Nanobody edits against a PIN domain-containing protein

The target was a PIN domain-containing protein from a Flavobacteriales bacterium, possibly one domain of a longer chain. Its site was mostly helical, with a hydrophobic patch bordered by basic side chains.

Target sequence: MMRVLVDSDVVIAAMAGNEDQSASSTVVMNALSAGAFTGLTTPILLANIMYILGNKWRVSRKYQDRPRVARAMNSLLPMFTLLPVNMADFYASLASEFADLEDAVQHSAAVHAGNVDAILTCNVKDYRTASLP

Starting nanobody (VHH): EVQLVESGGGLVQPGGSLRLSCTASGMNYWFSVMGWYRQAPGNQRELAATINNAGNTDYADSVKGRFTISRDKNTVYLQMNSLKPEDTAVYYCHLETLMPYVEQDDYWGQGTQVTVSS

Structure prediction before any mutation:
């Protein structure tokens, strides 16, 4: 089965839910949910998603709606297999020519895993994967 | 527009079985919780079972071990075994979308009657 690292921008785009920009990202997330490929993620990508949901669903300026964020994360986490990120990935990112250092870390983690078939992202410049809107 | 279409209700003897189904149309299914609520006459609507897009389930204590919820994409099923007269109720399909940027985050079916009687 194909092993695909799904960048957070693909997941976030699918979460946006508007019909015009979500078509490609939604197709990816529907396929992942249906088990068409093995979805990979990293601790960094998951933390980004959780942060965005926590900011969206607040009960006050100080506090998140934690039960709602938890329901969403409990639905999202099982869709993925986690790739580890280690210190070497951060050093590789700093030495790279990637414009976005966070993207460089994800790329390094995928390379170190050695069994990642593709990286799906909305930013094709940084990767040799299919472009997503 | 989102529509939930239920089927599978009916009359059954105590100890019998029924299987409910519900299909959601007009929505993305990858990020949602679907489930069944029930309402007997004179009572409040109560949760029977839920299942999220990853297959994680939750059951009311009154149905554990007798009801099994399952899901295939946008269709949810409730297998009801060892039915008792107290399971008699209108069963409503429910969908909660977990999408953060929506105007409406939950939807209900029209309901299907389940009657357990000799």
């Amino acid at each position: 089965m194909m092993r695909v690292l799904v960048d957070s921008d693909v997941v976030i785009a699918a979460m946006a839910g508007n019909e015009d920009q979500s078509a490609s990202s939604t197709v990816v997330m529907n396929a992942l949910s249906a088990g068409a490929f093995t979805g990979l993620t990293t601790p960094i990508l998951l933390a980004n998603i959780m942060y965005i949901l926590g900011n969206k669903w607040r009960v006050s300026r100080k506090y998140q709606d934690r039960p709602r964020v938890a329901r969403a994360m409990n639905s999202l986490l099982p869709m993925f297999t986690l790739l580890p990120v280690n210190m070497a990935d951060f050093y590789a990112s700093l030495a790279s020519e990637f414009a976005d250092l966070e993207d460089a870390v994800q790329h390094s983690a995928a390379v170190h895993a050695g069994n990642v078939d593709a990286i799906l992202t909305c930013n094709v410049k940084d990767y040799r994967t299919a472009s997503l809107p | 527009e989102v529509q939930l279409v239920e089927s599978g209700g009916g009359l059954v003897q105590p100890g019998g079985s029924l299987r409910l189904s519900c299909t959601a149309s007009g929505m993305n299914y990858w990020f949602s919780v679907m489930g069944w609520y029930r309402q007997a006459p004179g009572n409040q609507r109560e949760l029977a079972a839920t299942i999220n897009n990853a297959g994680n389930t939750d059951y009311a204590d009154s149905v554990k071990g007798r009801f099994t919820i399952s899901r295939d994409k946008n269709t949810v099923y409730l297998q009801m075994n060892s039915l008792k007269p107290e399971d008699t109720a209108v069963y409503y399909c429910h969908l909660e979308t977990l999408m953060p940027y929506v105007e409406q985050d939950d939807y209900w079916g029209q309901g299907t009657q389940v009657t357990v009687s000799s």

Numbering is sequential along each chain and follows no antibody scheme. All structures were predictions, and every change in binding was judged by a computational model, not measured.

Initially, binder W30 and F31 in CDR1 covered the patch around target M15, L76 and M79. CDR2 lay along target N74, S75 and P78, while CDR3 reached from M15 to K56, R68 and R71. Each round edited the best binder so far, called the parent sequence.

1. L98->E put an acid in place of a CDR3 leucine that rested against target R71 and A72. The variant was inferior by the score and was dropped. It could not be placed reliably on the target, perhaps because burying a charge cost more than the nearby arginine could repay.

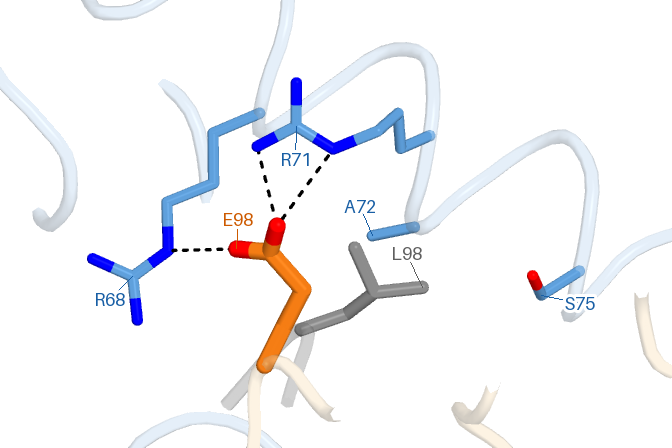
L98->E is shown with target R68, R71, A72 and S75, with the old side chain gray, the new one orange and target residues blue. Dashes in these pictures mark polar contacts in a single prediction; the text follows the consensus of the predictions, so the two can differ.

2. L98->F exchanged the same leucine, beside target R71 and A72, for an aromatic residue. A predicted gain made this the parent sequence. F98 kept both contacts and added target W57 and S75, suggesting that the ring filled the space better. Binder E96 and D106 gained salt bridges to target R68, although binder P100 lost contact with target L53 and W57.

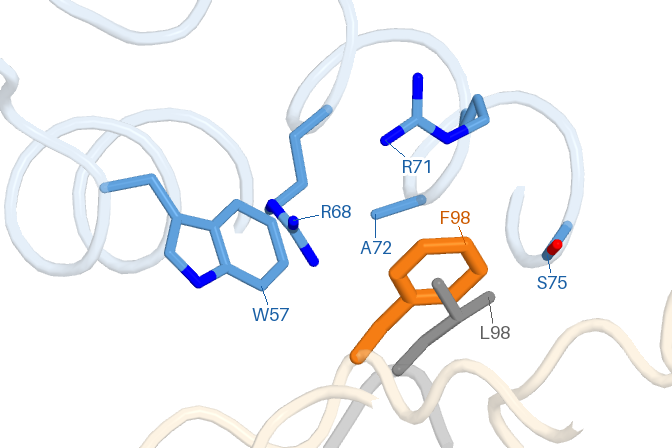
L98->F is shown with target W57, R68, R71, A72 and S75.

3. P100->I replaced a CDR3 proline that touched target M15 and K56 and hydrogen-bonded to K56 through its backbone. The result was superior by the score and was carried forward. I100 retained those contacts, reached target W57 and formed a backbone-to-backbone hydrogen bond with target M15. Proline has no amide hydrogen to donate, so supplying one probably helped.

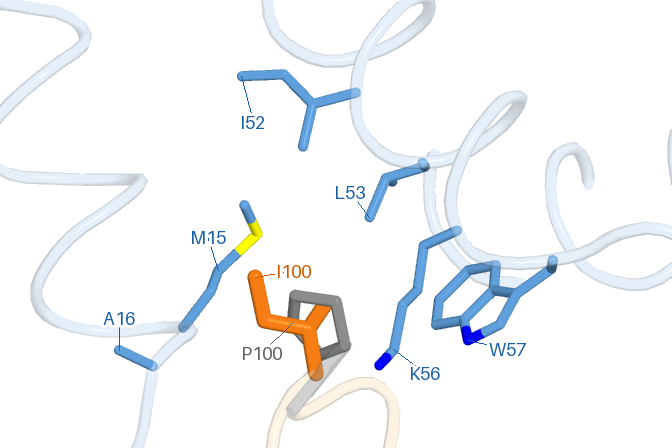
P100->I appears beside target M15, L53, K56 and W57.

4. T97->Q lengthened a CDR3 residue whose backbone hydrogen-bonded to target R68. Predicted binding was essentially unchanged, and the parent sequence stood. Q97 only grazed R68, and binder W30 lost contact with target M15; neither change appeared to matter much.

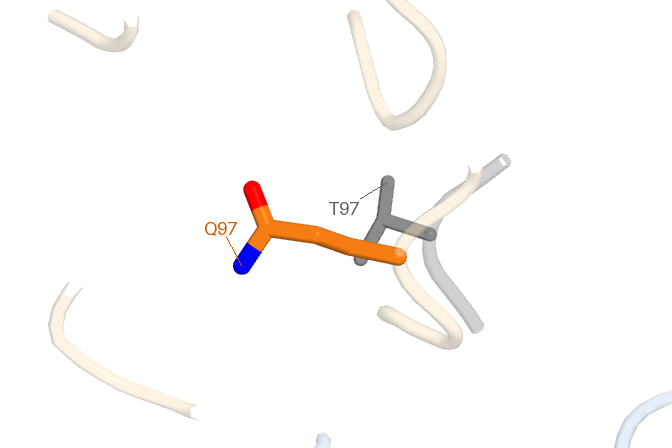
T97->Q is shown with no target residue near enough to draw.

5. N28->Y + I100->T altered a CDR1 asparagine that skimmed target T26 and N30, and the isoleucine lying against target M15, K56 and W57. The pair was about level by the score and was not kept. Y28 settled onto T26 and N30. T100 lost packing against M15 and W57, but kept the backbone bond to M15 and added another through its hydroxyl. Gains and losses may have cancelled.

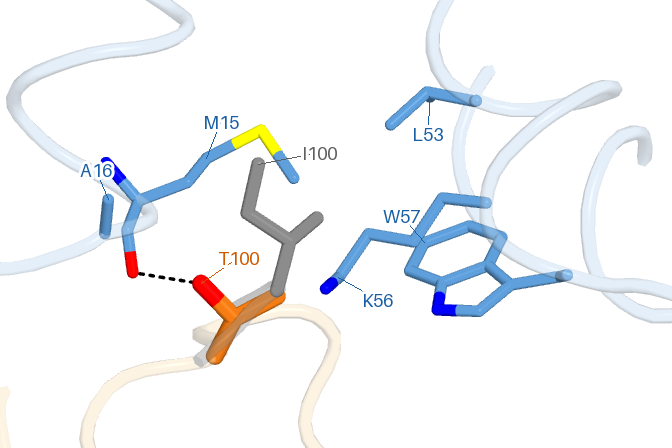
I100->T is shown with target M15, A16, K56 and W57.

6. F98->W + Y101->V enlarged the ring seated among target W57, R68, R71, A72 and S75, and shrank a CDR3 residue touching target A16. A large predicted loss followed, and both edits were discarded. No dependable binding pose emerged. Tryptophan may have been too bulky, but its effect could not be separated from that of the valine.

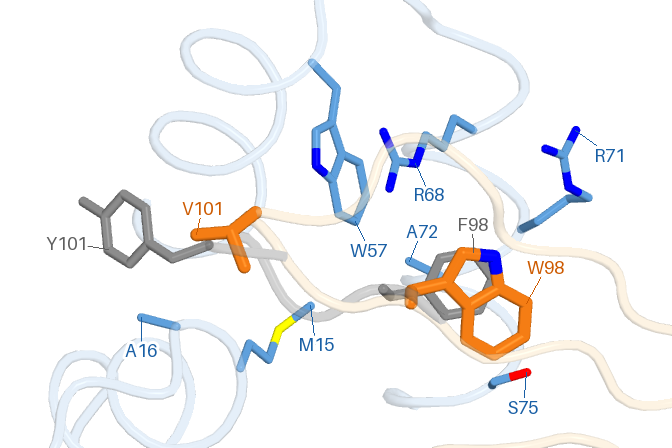
F98->W + Y101->V appears with target A16, W57, R68, R71 and A72.

7. E96->Q neutralized the CDR3 glutamate that formed salt bridges with target R68 and R71. This variant was far inferior by the score and was dropped. Q96 made only marginal contact with R71. Because glutamine is nearly the same size as glutamate, the missing negative charge was the likely cause.

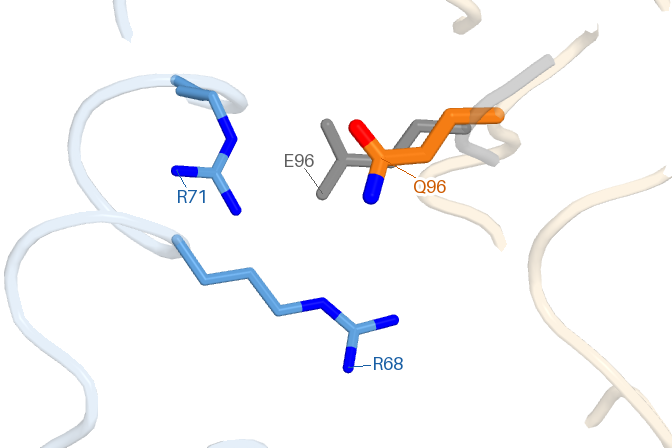
E96->Q is shown beside target R68 and R71.

8. N52->Q + E96->G extended a CDR2 asparagine that touched target S75 and hydrogen-bonded to the backbone of target N74, and removed the acid facing target R68 and R71. The predicted loss was large, so the parent sequence remained. The complex could not be modelled with confidence. Losing the charge could account for this, as in round 7, leaving the effect of Q52 unknown.

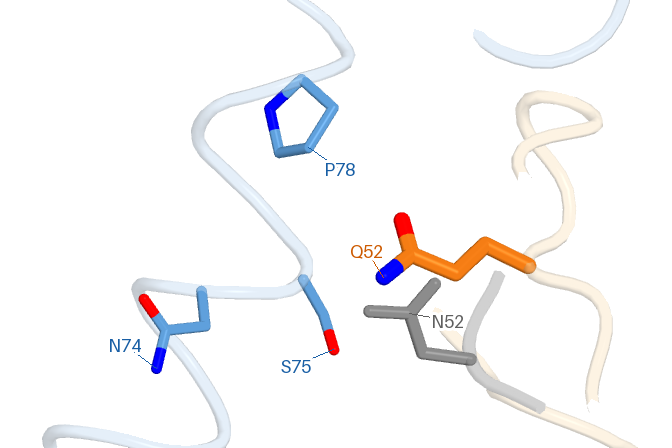
N52->Q is shown with target N74, S75 and P78.

9. A54->V + M99->L changed a CDR2 alanine against target P78 and a CDR3 methionine against target M15. Together they gave a predicted gain and entered the parent sequence. Both kept their contacts, while V54 added target M79, and L99 added target G17 and a backbone hydrogen bond to target K56. Binder W30 gained contacts with target A14 and L76, and binder D105 lost its salt bridge to target R68. Fuller coverage of the hydrophobic patch was a plausible reason, though neither edit could be credited alone.

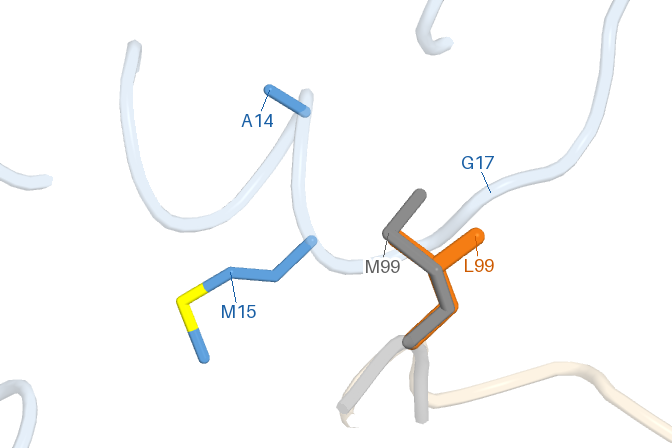
M99->L appears with target A14, M15 and G17.

10. Y29->F + D105->Q edited a CDR1 tyrosine that brushed target N30, and a CDR3 aspartate with a salt bridge to target K56 and a hydrogen bond to target W57. Neither a predicted gain nor a loss was evident, and the pair was set aside. F29 had no lasting target contact. Q105 kept the W57 bond and leaned on target R68, possibly offsetting the lost salt bridge.

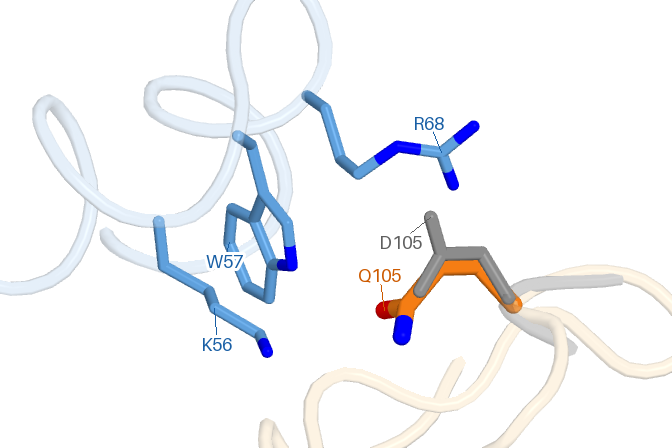
D105->Q is shown with target K56, W57 and R68.

11. F31->L removed a CDR1 ring that lay against target M15, A72, S75 and L76. The variant proved inferior by the score, and F31 stayed. L31 no longer reached A72, and binder E96 lost its salt bridge to target R68, although binder D105 gained one. The smaller side chain probably filled the patch less completely.

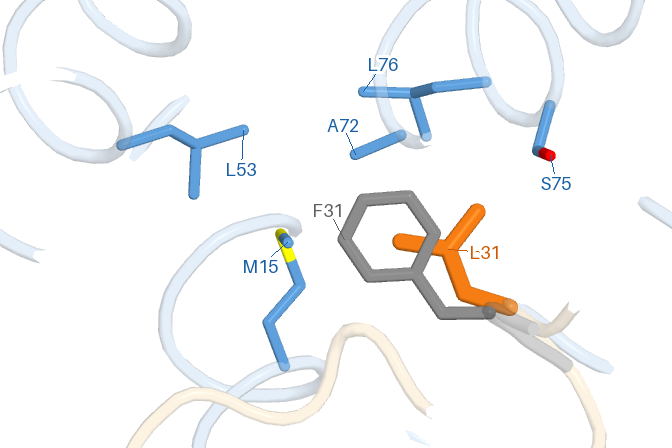
F31->L appears among target M15, L53, A72, S75 and L76.

12. D105->Q, now alone, neutralized the aspartate that engaged target K56 and W57. By the score it roughly tied with the parent sequence, which was retained. Q105 again held W57 and touched target R68. Charge thus seemed dispensable here, unlike at binder position 96.

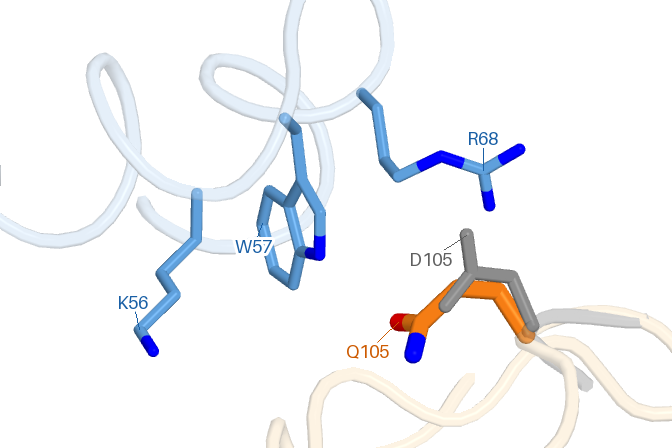
D105->Q appears beside target K56, W57 and R68.

13. F98->P + L99->V replaced the ring contacting target W57, R68, R71, A72 and S75, along with the leucine on target M15 and G17. The pair was rejected after a large predicted loss. No reliable pose was found. Proline would remove the aromatic packing and, like the beta-branched valine, restrict the backbone, so either edit may have distorted CDR3.

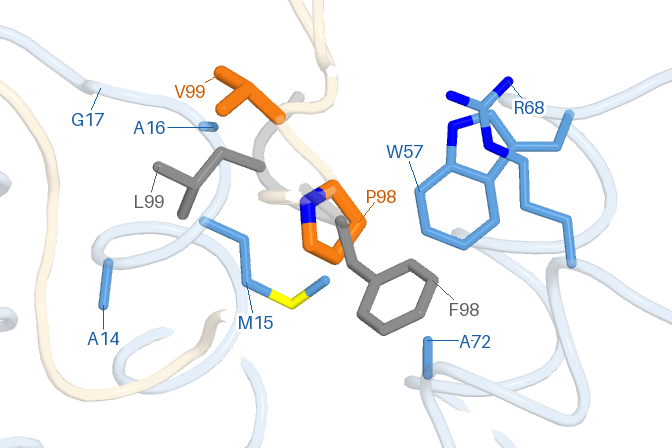
F98->P + L99->V is shown with target M15, G17, W57, R68 and A72.

14. N56->I + Y101->I changed a CDR2 asparagine at the fringe of target N74 and P78, and a tyrosine that both touched target A16 and shared a backbone hydrogen bond with it. The result was inferior by the score and was not kept. Binder I56 remained peripheral, while I101 still touched A16 but lacked the hydrogen bond, a possible source of the loss.

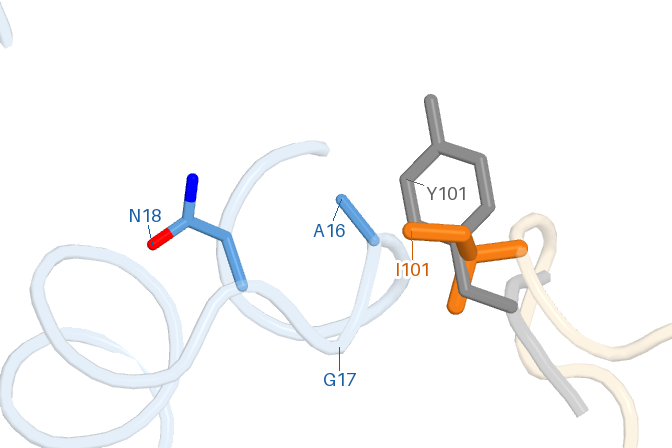
Y101->I is shown with target A16, G17 and N18.

15. N56->L + L99->E altered the same asparagine near target N74 and P78, and the leucine covering target M15 and G17. A predicted loss left the parent sequence in place. Binder L56 rested on N74, but E99 kept only G17, giving up M15 and the backbone bond to target K56. Binder W30 and Y101 also lost hydrogen bonds to the target backbone. A charge probably suited the M15 surface poorly, though the edits were not separated.

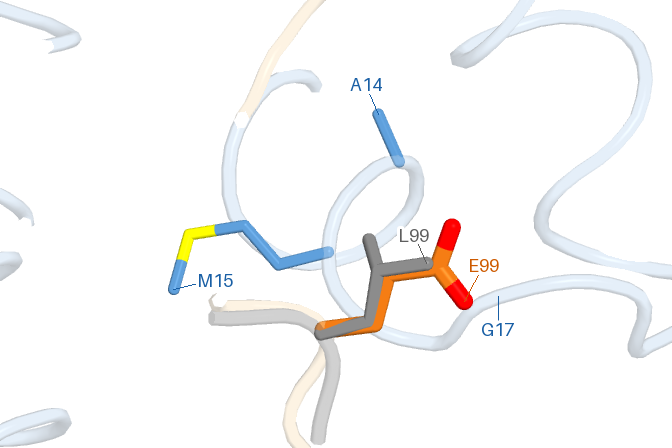
L99->E appears with target A14, M15 and G17.

16. V33->I enlarged a CDR1 valine that scarcely reached target S75. Predicted binding held about steady, and V33 was retained. I33 met target R71 while binder E96 lost its packing there, suggesting that one contact had been traded for another.

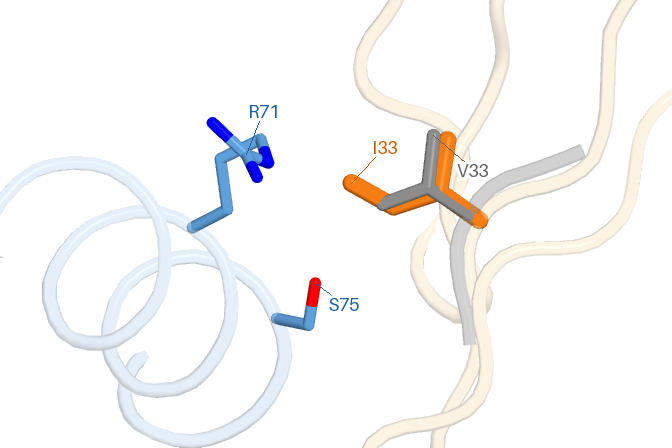
V33->I is shown beside target R71 and S75.

17. N56->G removed the binder side chain that grazed target N74 and P78. The variant was comparable by the score and was not adopted. G56 made no persistent contact, and binder N52 lost a hydrogen bond to target S75. The side chain at binder position 56 seemed expendable, which pointed toward the partner edits in rounds 14 and 15 without excluding a cost for hydrophobic bulk here.

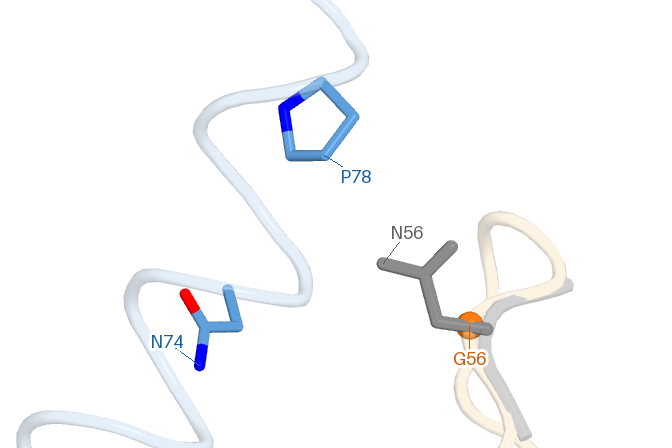
N56->G is shown with target N74 and P78.

The best design came from round 9 and carried A54->V + L98->F + M99->L + P100->I. It was far superior to the start by the score, and its interface was predicted with moderate confidence.

Final nanobody: EVQLVESGGGLVQPGGSLRLSCTASGMNYWFSVMGWYRQAPGNQRELAATINNVGNTDYADSVKGRFTISRDKNTVYLQMNSLKPEDTAVYYCHLETFLIYVEQDDYWGQGTQVTVSS

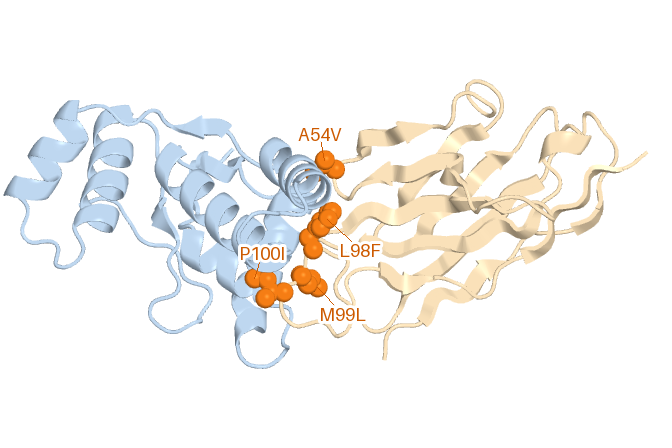
The final complex is shown with the target pale blue, the binder pale orange and side chains that differ from the start as orange spheres.

Against this target, the predictions favored phenylalanine at binder positions 31 and 98, both against target A72 and S75, and an acid at binder position 96 to pair with target R68 and R71. Binder W30, never edited, covered the patch around target M15 and M79 with the nonpolar V54 and L99, which were favored as a pair. Binder I100 and Y101 supplied backbone hydrogen bonds to target M15 and A16. Binder positions 29, 33, 56, 97 and 105 each tolerated a substitution without benefit. The predictions argued against neutralizing binder E96, shrinking F31, placing an acid at 98 or keeping proline at 100. On the weaker evidence of paired edits, they also disfavored tryptophan or proline at 98, glutamate or valine at 99, and beta-branched residues at 101.